# A helical minibinder and the surface of a ubiquitin-fold protein

The starting design was a 70-residue helical minibinder that could not be placed with confidence on its target, membrane-anchored ubiquitin-fold protein 6 from Euphyllophyta. All structures and binding effects described here were predicted by a model, and experiments might show something different.

Target sequence: MAGEEDWIELKFRLADGTDIGPSKYNQSMTVSSLKEKLISQWPKDKENTPKTVNDMKLINAGKILENNRTLAESRLPVCELPGMIITMHIVLRLPTLDKKSEKLQNDPPMKNRCVCTIL

Starting binder: SNPAQAAADEAAFRSPMRGLRDLARDFGISPRNRRRARRELRREFRRYQRAGMVSEFDPVFVRVVMRYVQ

Predicted starting complex, target first:
């Protein structure tokens, strides 16, 4: 009996601010296989559907995950508290389809409205 | 913060810079746009660092990079 404790829970944040997941994935899975699964199960209510693995970049902690590495090899946050969900951001190479998501230009979450302006 | 936290914060800063380099190579961001993105990321990172919010920087990283991928 081996290899049953290799699951991690991932949530994927899209540029429009919506999420895919969370779902559990095996850490032995390659990044490319993860991307293929995401593409095959891409929610139909999303307009920006990636066509190939190369049209999608997964970002965590400022790193772009490499297609040929497993999730385990990608050195995701190892300070894993039980039940922790790891959030990844998806960047799509779909400039011809980006106009449908103009909300992404809506103000960043930098809370500049609540910033203590030193005036 | 203790030394371990300071090292983790320093490592977190280096990851966005490495990510920008890798994304520029893979998505073909021009050298000009890469420099603009790096400057903007540095500005934003300093703000998050001073506010103690470095762990919340990934959404900012993505937003800045998305502006220059197009």
């Amino acid at each position: 009996m081996a290899g049953e404790e290799d699951w991690i829970e991932l949530k994927f944040r899209l540029a429009d601010g919506t999420d895919i997941g969370p779902s559990k994935y095996n850490q032995s899975m390659t990044v490319s296989s993860l991307k293929e699964k995401l593409i095959s199960q891409w929610p139909k209510d999303k307009e920006n559907t990636p066509k190939t693995v190369n049209d999608m970049k997964l970002i965590n902690a400022g790193k772009i995950l490499e297609n040929n590495r497993t999730l385990a090899e990608s050195r995701l946050p190892v300070c894993e508290l039980p039940g922790m969900i790891i959030t990844m951001h998806i960047v799509l190479r779909l400039p011809t389809l980006d106009k449908k998501s103009e909300k992404l230009q809506n103000d960043p979450p930098m809370k500049n409205r609540c910033v203590c302006t030193i005036l | 913060s203790n030394p371990a936290q300071a090292a983790a914060d320093e490592a977190a800063f280096r990851s966005p810079m490495r990510g920008l380099r890798d994304l520029a190579r893979d998505f073909g961001i021009s050298p000009r746009n890469r420099r603009r993105a790096r400057r903007e990321l540095r500005r934003e990172f300093r703000r998050y660092q001073r506010a103690g919010m470095v762990s919340e920087f990934d959404p900012v990283f993505v937003r800045v990079v998305m502006r220059y991928v197009q």

Each variant was made from the baseline, meaning the best design up to that point, and compared with it. Mutations always refer to the binder.

## Helix 1 and the binder's C-terminal end

The first mutation, p.Leu23Tyr, replaced a helix 1 leucine that had no reliable contacts. Predicted binding was reduced, and leucine stayed. The variant was no easier to place, so contacts could not explain the result.

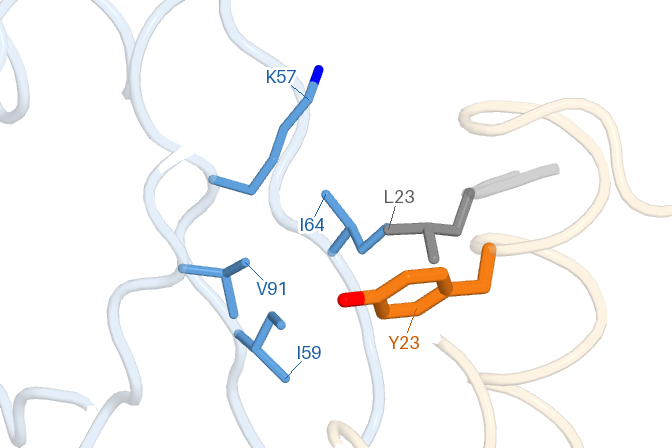
The p.Leu23Tyr site, with the old side chain in gray, the new one in orange, and target Lys57, Ile59, Ile64 and Val91 in blue. These views use one predicted model apiece and draw its polar contacts as dashes; the text counts only contacts that most of the models share.

In p.Asp26Asn + p.Met66Phe, helix 1 lost a negative charge and helix 3 gained an aromatic ring, at positions with no established partners. Predicted affinity decreased, leaving the starting design as the baseline. With the pose still uncertain and the mutations made together, neither could be singled out.

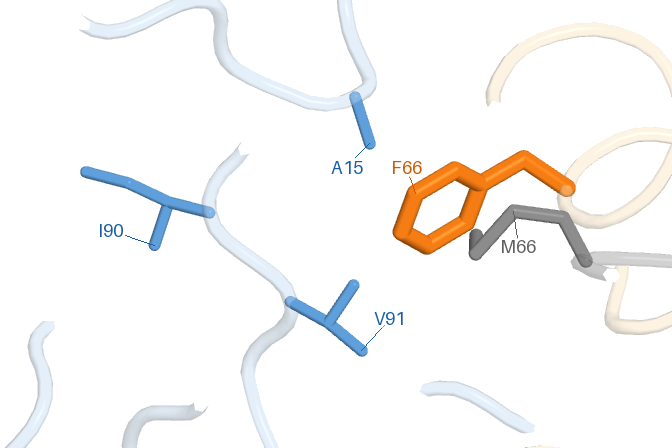
The p.Met66Phe mutation with target Ala15, Ile90 and Val91.

The mutation p.Gly19Val added a small branched side chain to helix 1, where the glycine's contacts were likewise undefined. Predicted binding was improved, and this variant became the baseline. The binder now had a defined pose, with Val19 against target Lys63 and Ile64. Valine probably supplied a nonpolar surface that glycine lacked, and may also have made the helix less flexible.

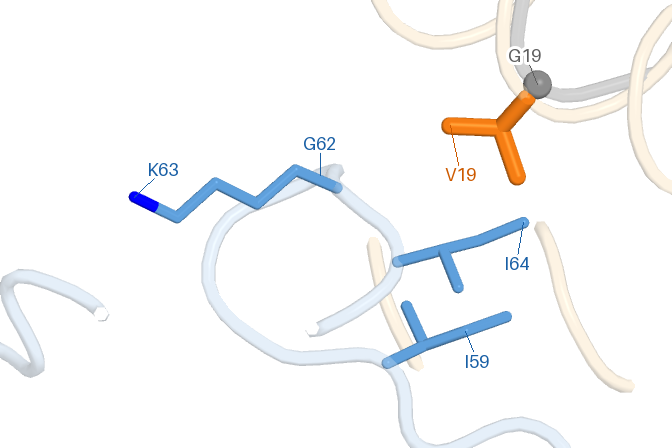
The p.Gly19Val site with target Ile59, Gly62, Lys63 and Ile64, the old binder superimposed on the new pose.

At the binder's C terminus, p.Gln70Ile replaced a loop glutamine that only grazed target Leu94. Predicted affinity decreased, so glutamine was retained. The variant could no longer be placed reliably, an effect that so marginal a contact did not readily explain.

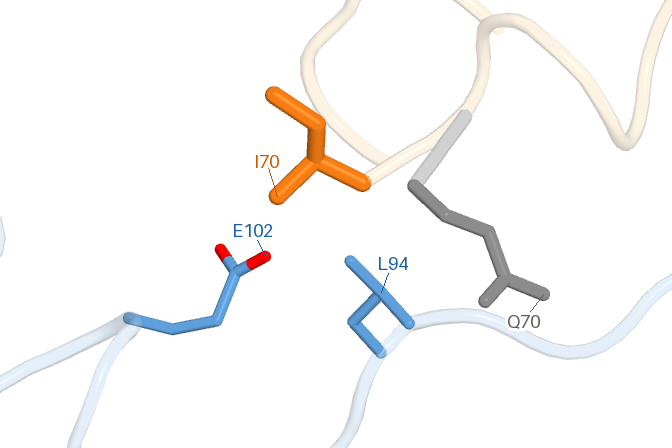
The p.Gln70Ile variant superimposed on the earlier pose, with target Leu94 and Glu102.

## The helical faces opposite the target's loops and strands

The mutation p.Pro16Tyr removed a helix 1 proline that made no consistent contact with the target. Predicted binding was greatly improved, and the tyrosine was carried forward. Tyr16 lay against target Gly62, a loop residue whose lack of a side chain left room for a flat ring to approach the backbone. The gain may have come from this packing, from relieving proline's constraint on the helix, or from both.

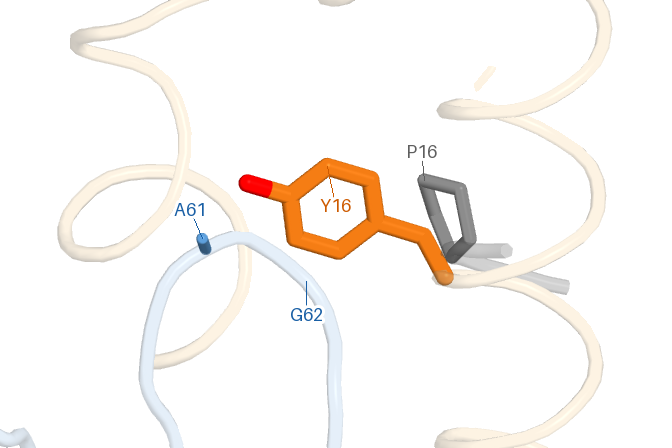
The p.Pro16Tyr mutation beside target Ala61 and Gly62.

Further along helix 1, p.Asp22Arg reversed the charge of a residue that just brushed target Ile64. Predicted affinity increased, giving a new baseline. Arg22 packed against target Ile64 and formed a salt bridge with target Glu66, although it also came near the positive charge of target Lys57. Elsewhere, binder Val62 gained contact with target Ala15. The longer side chain probably helped by covering the isoleucine while reaching a charged partner.

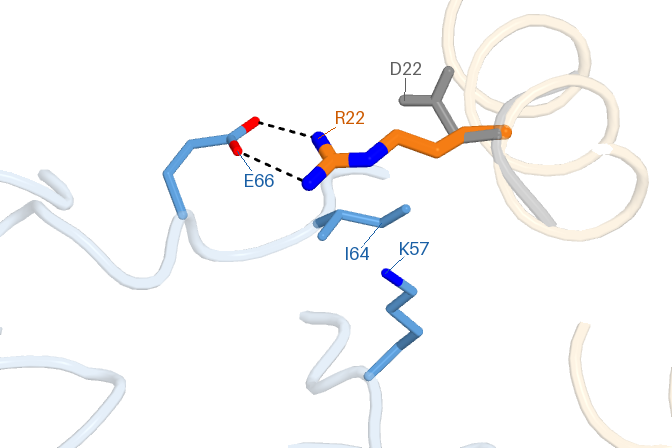
The p.Asp22Arg site with target Lys57, Ile64 and Glu66.

The pair p.Leu23Ile + p.Met66Val put β-branched residues into helices 1 and 3. Leu23 had touched target Lys57 and Val91, and Met66 target Ala15 and Val91. Predicted binding was improved, and both mutations were kept. Ile23 retained only the Val91 contact, while Val66 kept both of methionine's partners. Compact, less flexible side chains may have suited this nonpolar patch, but neither mutation was tested alone.

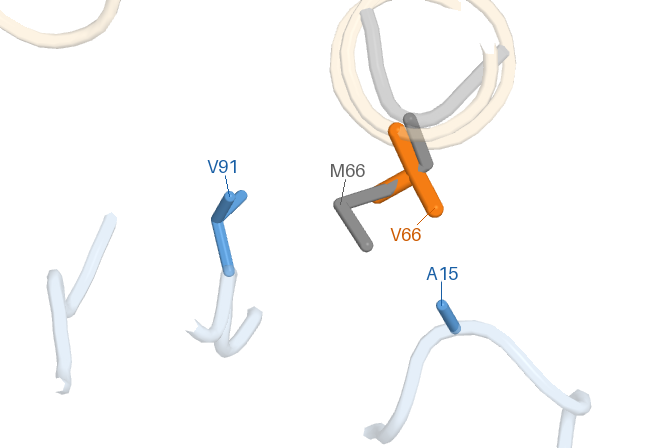
The p.Met66Val site with target Ala15 and Val91, the old binder superimposed on the new pose.

## Acidic and aromatic positions at the interface

The mutation p.Asp26Trp replaced a helix 1 aspartate that packed against target Lys57, formed a salt bridge with it, and made a backbone hydrogen bond to target Arg93. Predicted affinity decreased, and the baseline stood. Trp26 kept the hydrogen bond and spread over target Asp55, Met56, Lys57, Val91, Leu92 and Arg93. However, the pose shifted, separating binder Ile23 from target Val91 and binder Phe27 from target Asp55 and Met56. The ring's broad contact apparently did not repay the loss of the salt bridge and of its neighbors' packing.

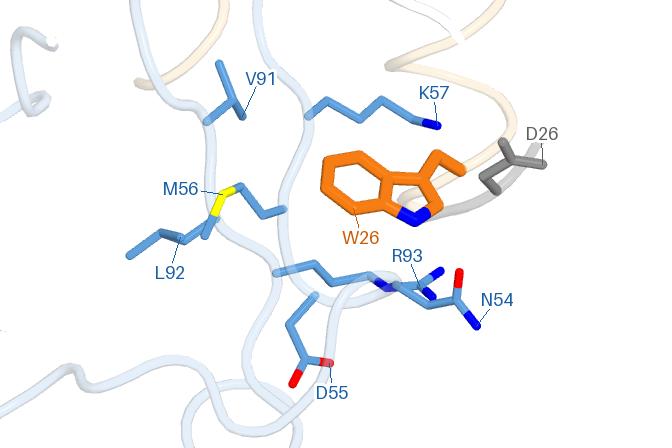
The p.Asp26Trp site with target Asn54 to Lys57 and Val91 to Arg93.

In helix 3, p.Asp58Arg changed an aspartate that rested against target Asn60 and Ala61 and hydrogen-bonded to the backbone of target Ala61 and Gly62. Predicted binding was sharply reduced, and the mutation was dropped. No reliable pose remained. A short carboxylate can accept hydrogen bonds from backbone NH groups, whereas arginine's side chain is a long donor, so the exchange probably removed an anchor on this loop.

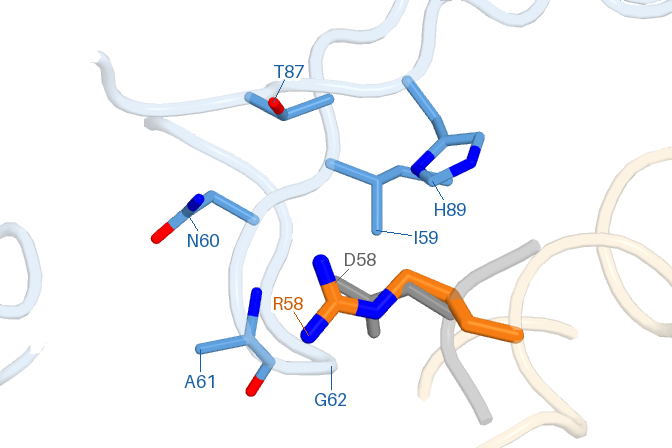
The p.Asp58Arg site with target Ile59 to Gly62, Thr87 and His89.

With p.Phe27Trp, a larger ring replaced a helix 1 phenylalanine that contacted target Asp55, Met56, Lys57, Val91, Leu92 and Arg93. Predicted binding was essentially unchanged, so phenylalanine remained. Trp27 kept those partners and added a hydrogen bond to the backbone of target Asn54. Losses nearby may have canceled that gain: binder Arg22 left target Ile64, binder Ile23 left target Val91, and binder Asp26 lost its backbone hydrogen bond to target Arg93.

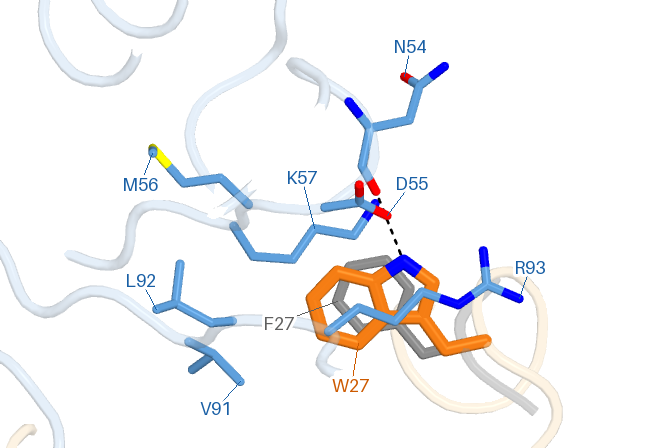
The p.Phe27Trp site with target Asn54 to Lys57 and Val91 to Arg93, the old binder superimposed on the new pose.

The variant p.Asp26Tyr + p.Phe27Leu altered both the aspartate paired with target Lys57 and the broadly packed phenylalanine. Predicted affinity decreased steeply, and neither mutation was kept. Tyr26 hydrogen-bonded to the backbone of target Asn54, Asp55 and Met56 and touched target Lys57 and Arg93, while Leu27 reached only target Val91 and Arg93. As the binder moved, its Ile23 gained target Lys57 and Ile64, but its Val19 lost target Ile59 and its Val66 lost target Val91. The missing salt bridge and the smaller footprint at position 27 could both have contributed.

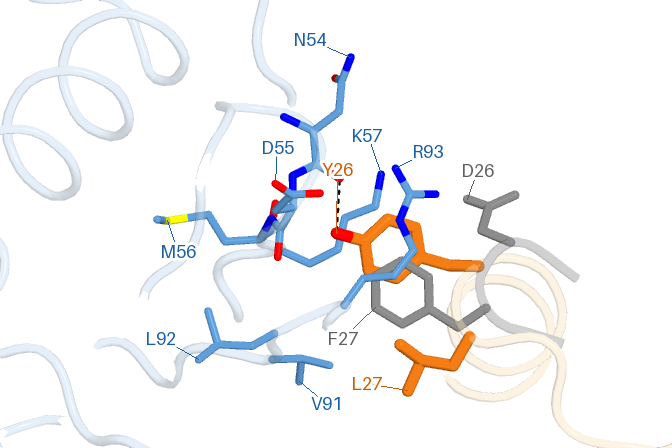
The p.Asp26Tyr + p.Phe27Leu pair with target Asn54 to Lys57 and Val91 to Arg93, the old binder superimposed on the new pose.

## Around the target's Asn60 to Glu66 loop

The mutation p.Val19Ile added one carbon to a side chain that by now touched target Ile59, Lys63 and Ile64. Predicted affinity stayed about the same, and valine was retained. Ile19 met the same residues, suggesting that the site had room for the extra carbon but little use for it.

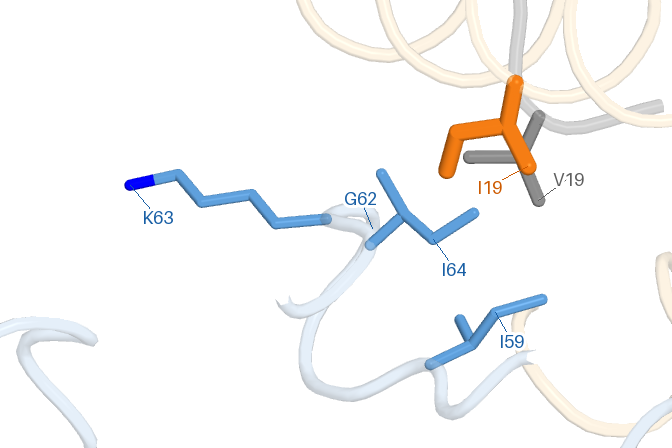
The p.Val19Ile mutation with target Ile59, Gly62, Lys63 and Ile64.

Another charge reversal, p.Arg22Glu, replaced the arginine that lay on target Ile64, paired with target Glu66 and approached target Lys57. Predicted binding was about unchanged, and the baseline kept arginine. Glu22 still packed against Ile64 but formed its salt bridge with Lys57. Because the target offered a partner for either charge, reach seemed to matter more than sign, which would also explain the poorer showing of the shorter aspartate.

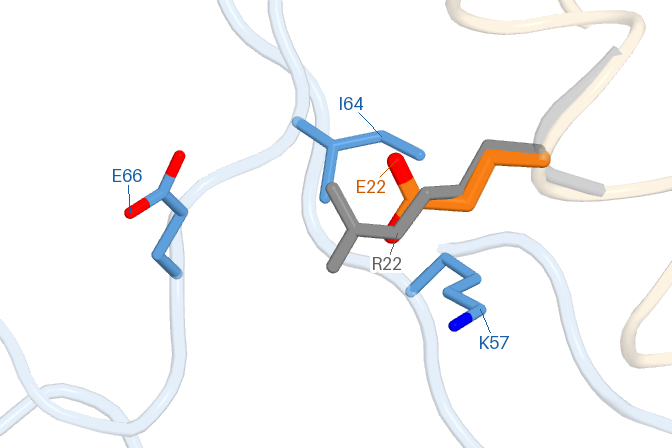
The p.Arg22Glu mutation with target Lys57, Ile64 and Glu66.

In p.Asp58Phe, a nonpolar ring took the place of the aspartate bonded to the backbone of target Ala61 and Gly62. A large decrease in predicted affinity followed, and aspartate stayed. Phe58 touched target Ile59, Gly62 and His89 in a shifted pose. Binder Ser15 lost its hydrogen bond to target Gly62, and binder Val19 and Ile23 parted from target Ile59 and Val91, respectively. As with arginine, the likely problem was a bulky side chain unable to accept the loop's hydrogen bonds.

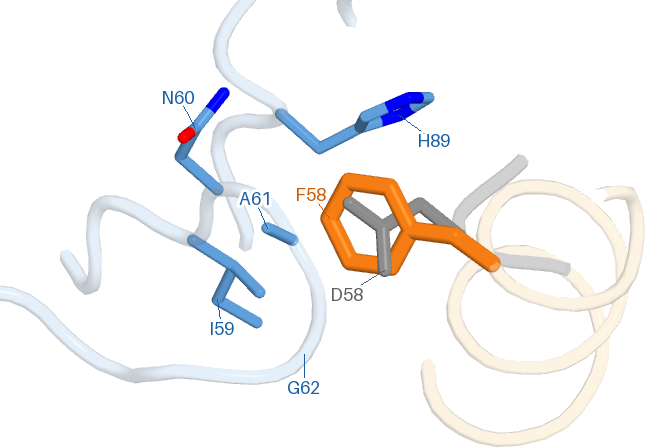
The p.Asp58Phe site with target Ile59 to Gly62 and His89.

The mutation p.Val19Pro exchanged the valine lying against target Ile59, Lys63 and Ile64 for a cyclic residue of similar size. Predicted binding was reduced, and the variant was set aside. Pro19 touched only target Ile64, and binder Ser15 lost its hydrogen bond to target Gly62. Proline, which has no backbone NH, probably disturbed the helix as well as covering less of the target.

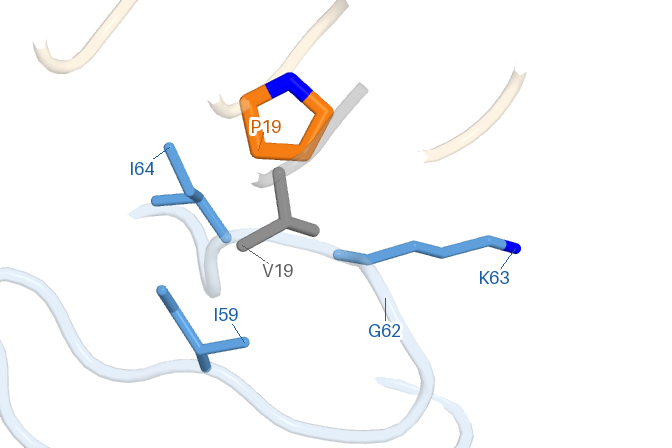
The p.Val19Pro site with target Ile59, Gly62, Lys63 and Ile64.

The pair p.Ser15Pro + p.Val62Ser changed a helix 1 serine bonded to the backbone of target Gly62 and a helix 3 valine packed against target His89 and Val91. Predicted affinity decreased greatly, so the baseline held. Pro15 only skimmed target Gly62, and Ser62 kept just target His89. The binder shifted, drawing its Val19 off target Ile59 and its Ile23 off target Val91. The lost hydrogen bond and the lost nonpolar packing were both plausible causes, and could not be separated.

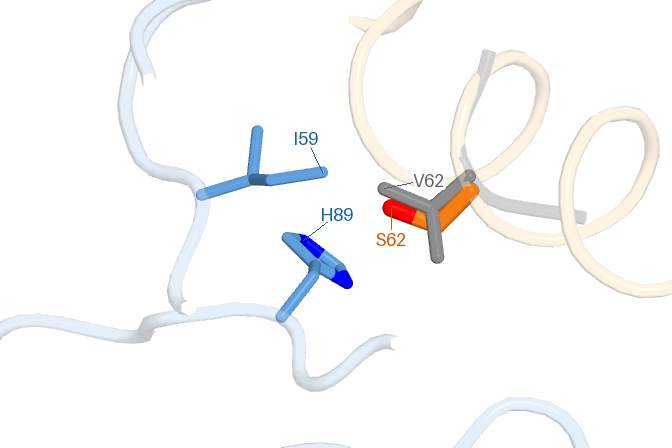
The p.Val62Ser site with target Ile59 and His89, the old binder superimposed on the new pose.

## The interface as a whole

The best design carried p.Pro16Tyr + p.Gly19Val + p.Asp22Arg + p.Leu23Ile + p.Met66Val. Its predicted binding was greatly improved over the start, and its interface was modeled with confidence.

Final binder: SNPAQAAADEAAFRSYMRVLRRIARDFGISPRNRRRARRELRREFRRYQRAGMVSEFDPVFVRVVVRYVQ

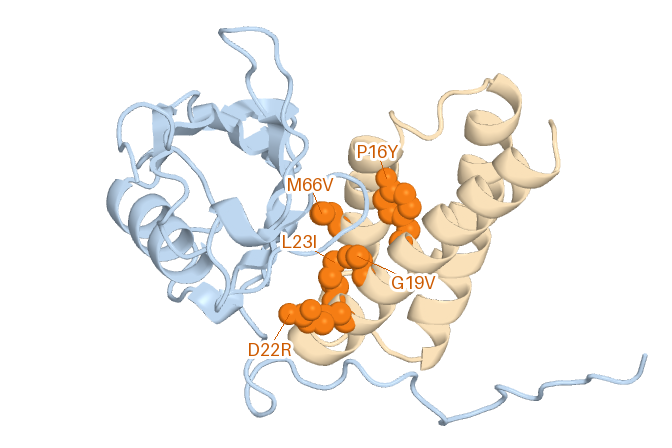
The whole final complex, with the target in pale blue, the binder in pale orange, and side chains that differ from the start as orange spheres.

At the target's Ala61 and Gly62, the predictions favored small polar side chains that hydrogen-bonded to the backbone, most clearly binder Asp58 and possibly Ser15, with aromatic Tyr16 packed alongside. They favored valine or isoleucine at binder position 19, against target Ile59, Lys63 and Ile64, and a long charged residue of either sign at position 22.

Around target Val91, the favored design used compact nonpolar residues at binder positions 23, 62 and 66, although that evidence came mostly from paired mutations. Beside them, the predictions favored binder Asp26 opposite target Lys57 and an aromatic ring at position 27. They disfavored glycine or proline at position 19, proline at 16, and bulky replacements for Asp26 or Asp58. Added contacts brought no predicted benefit when they cost neighboring residues their own hold on the target.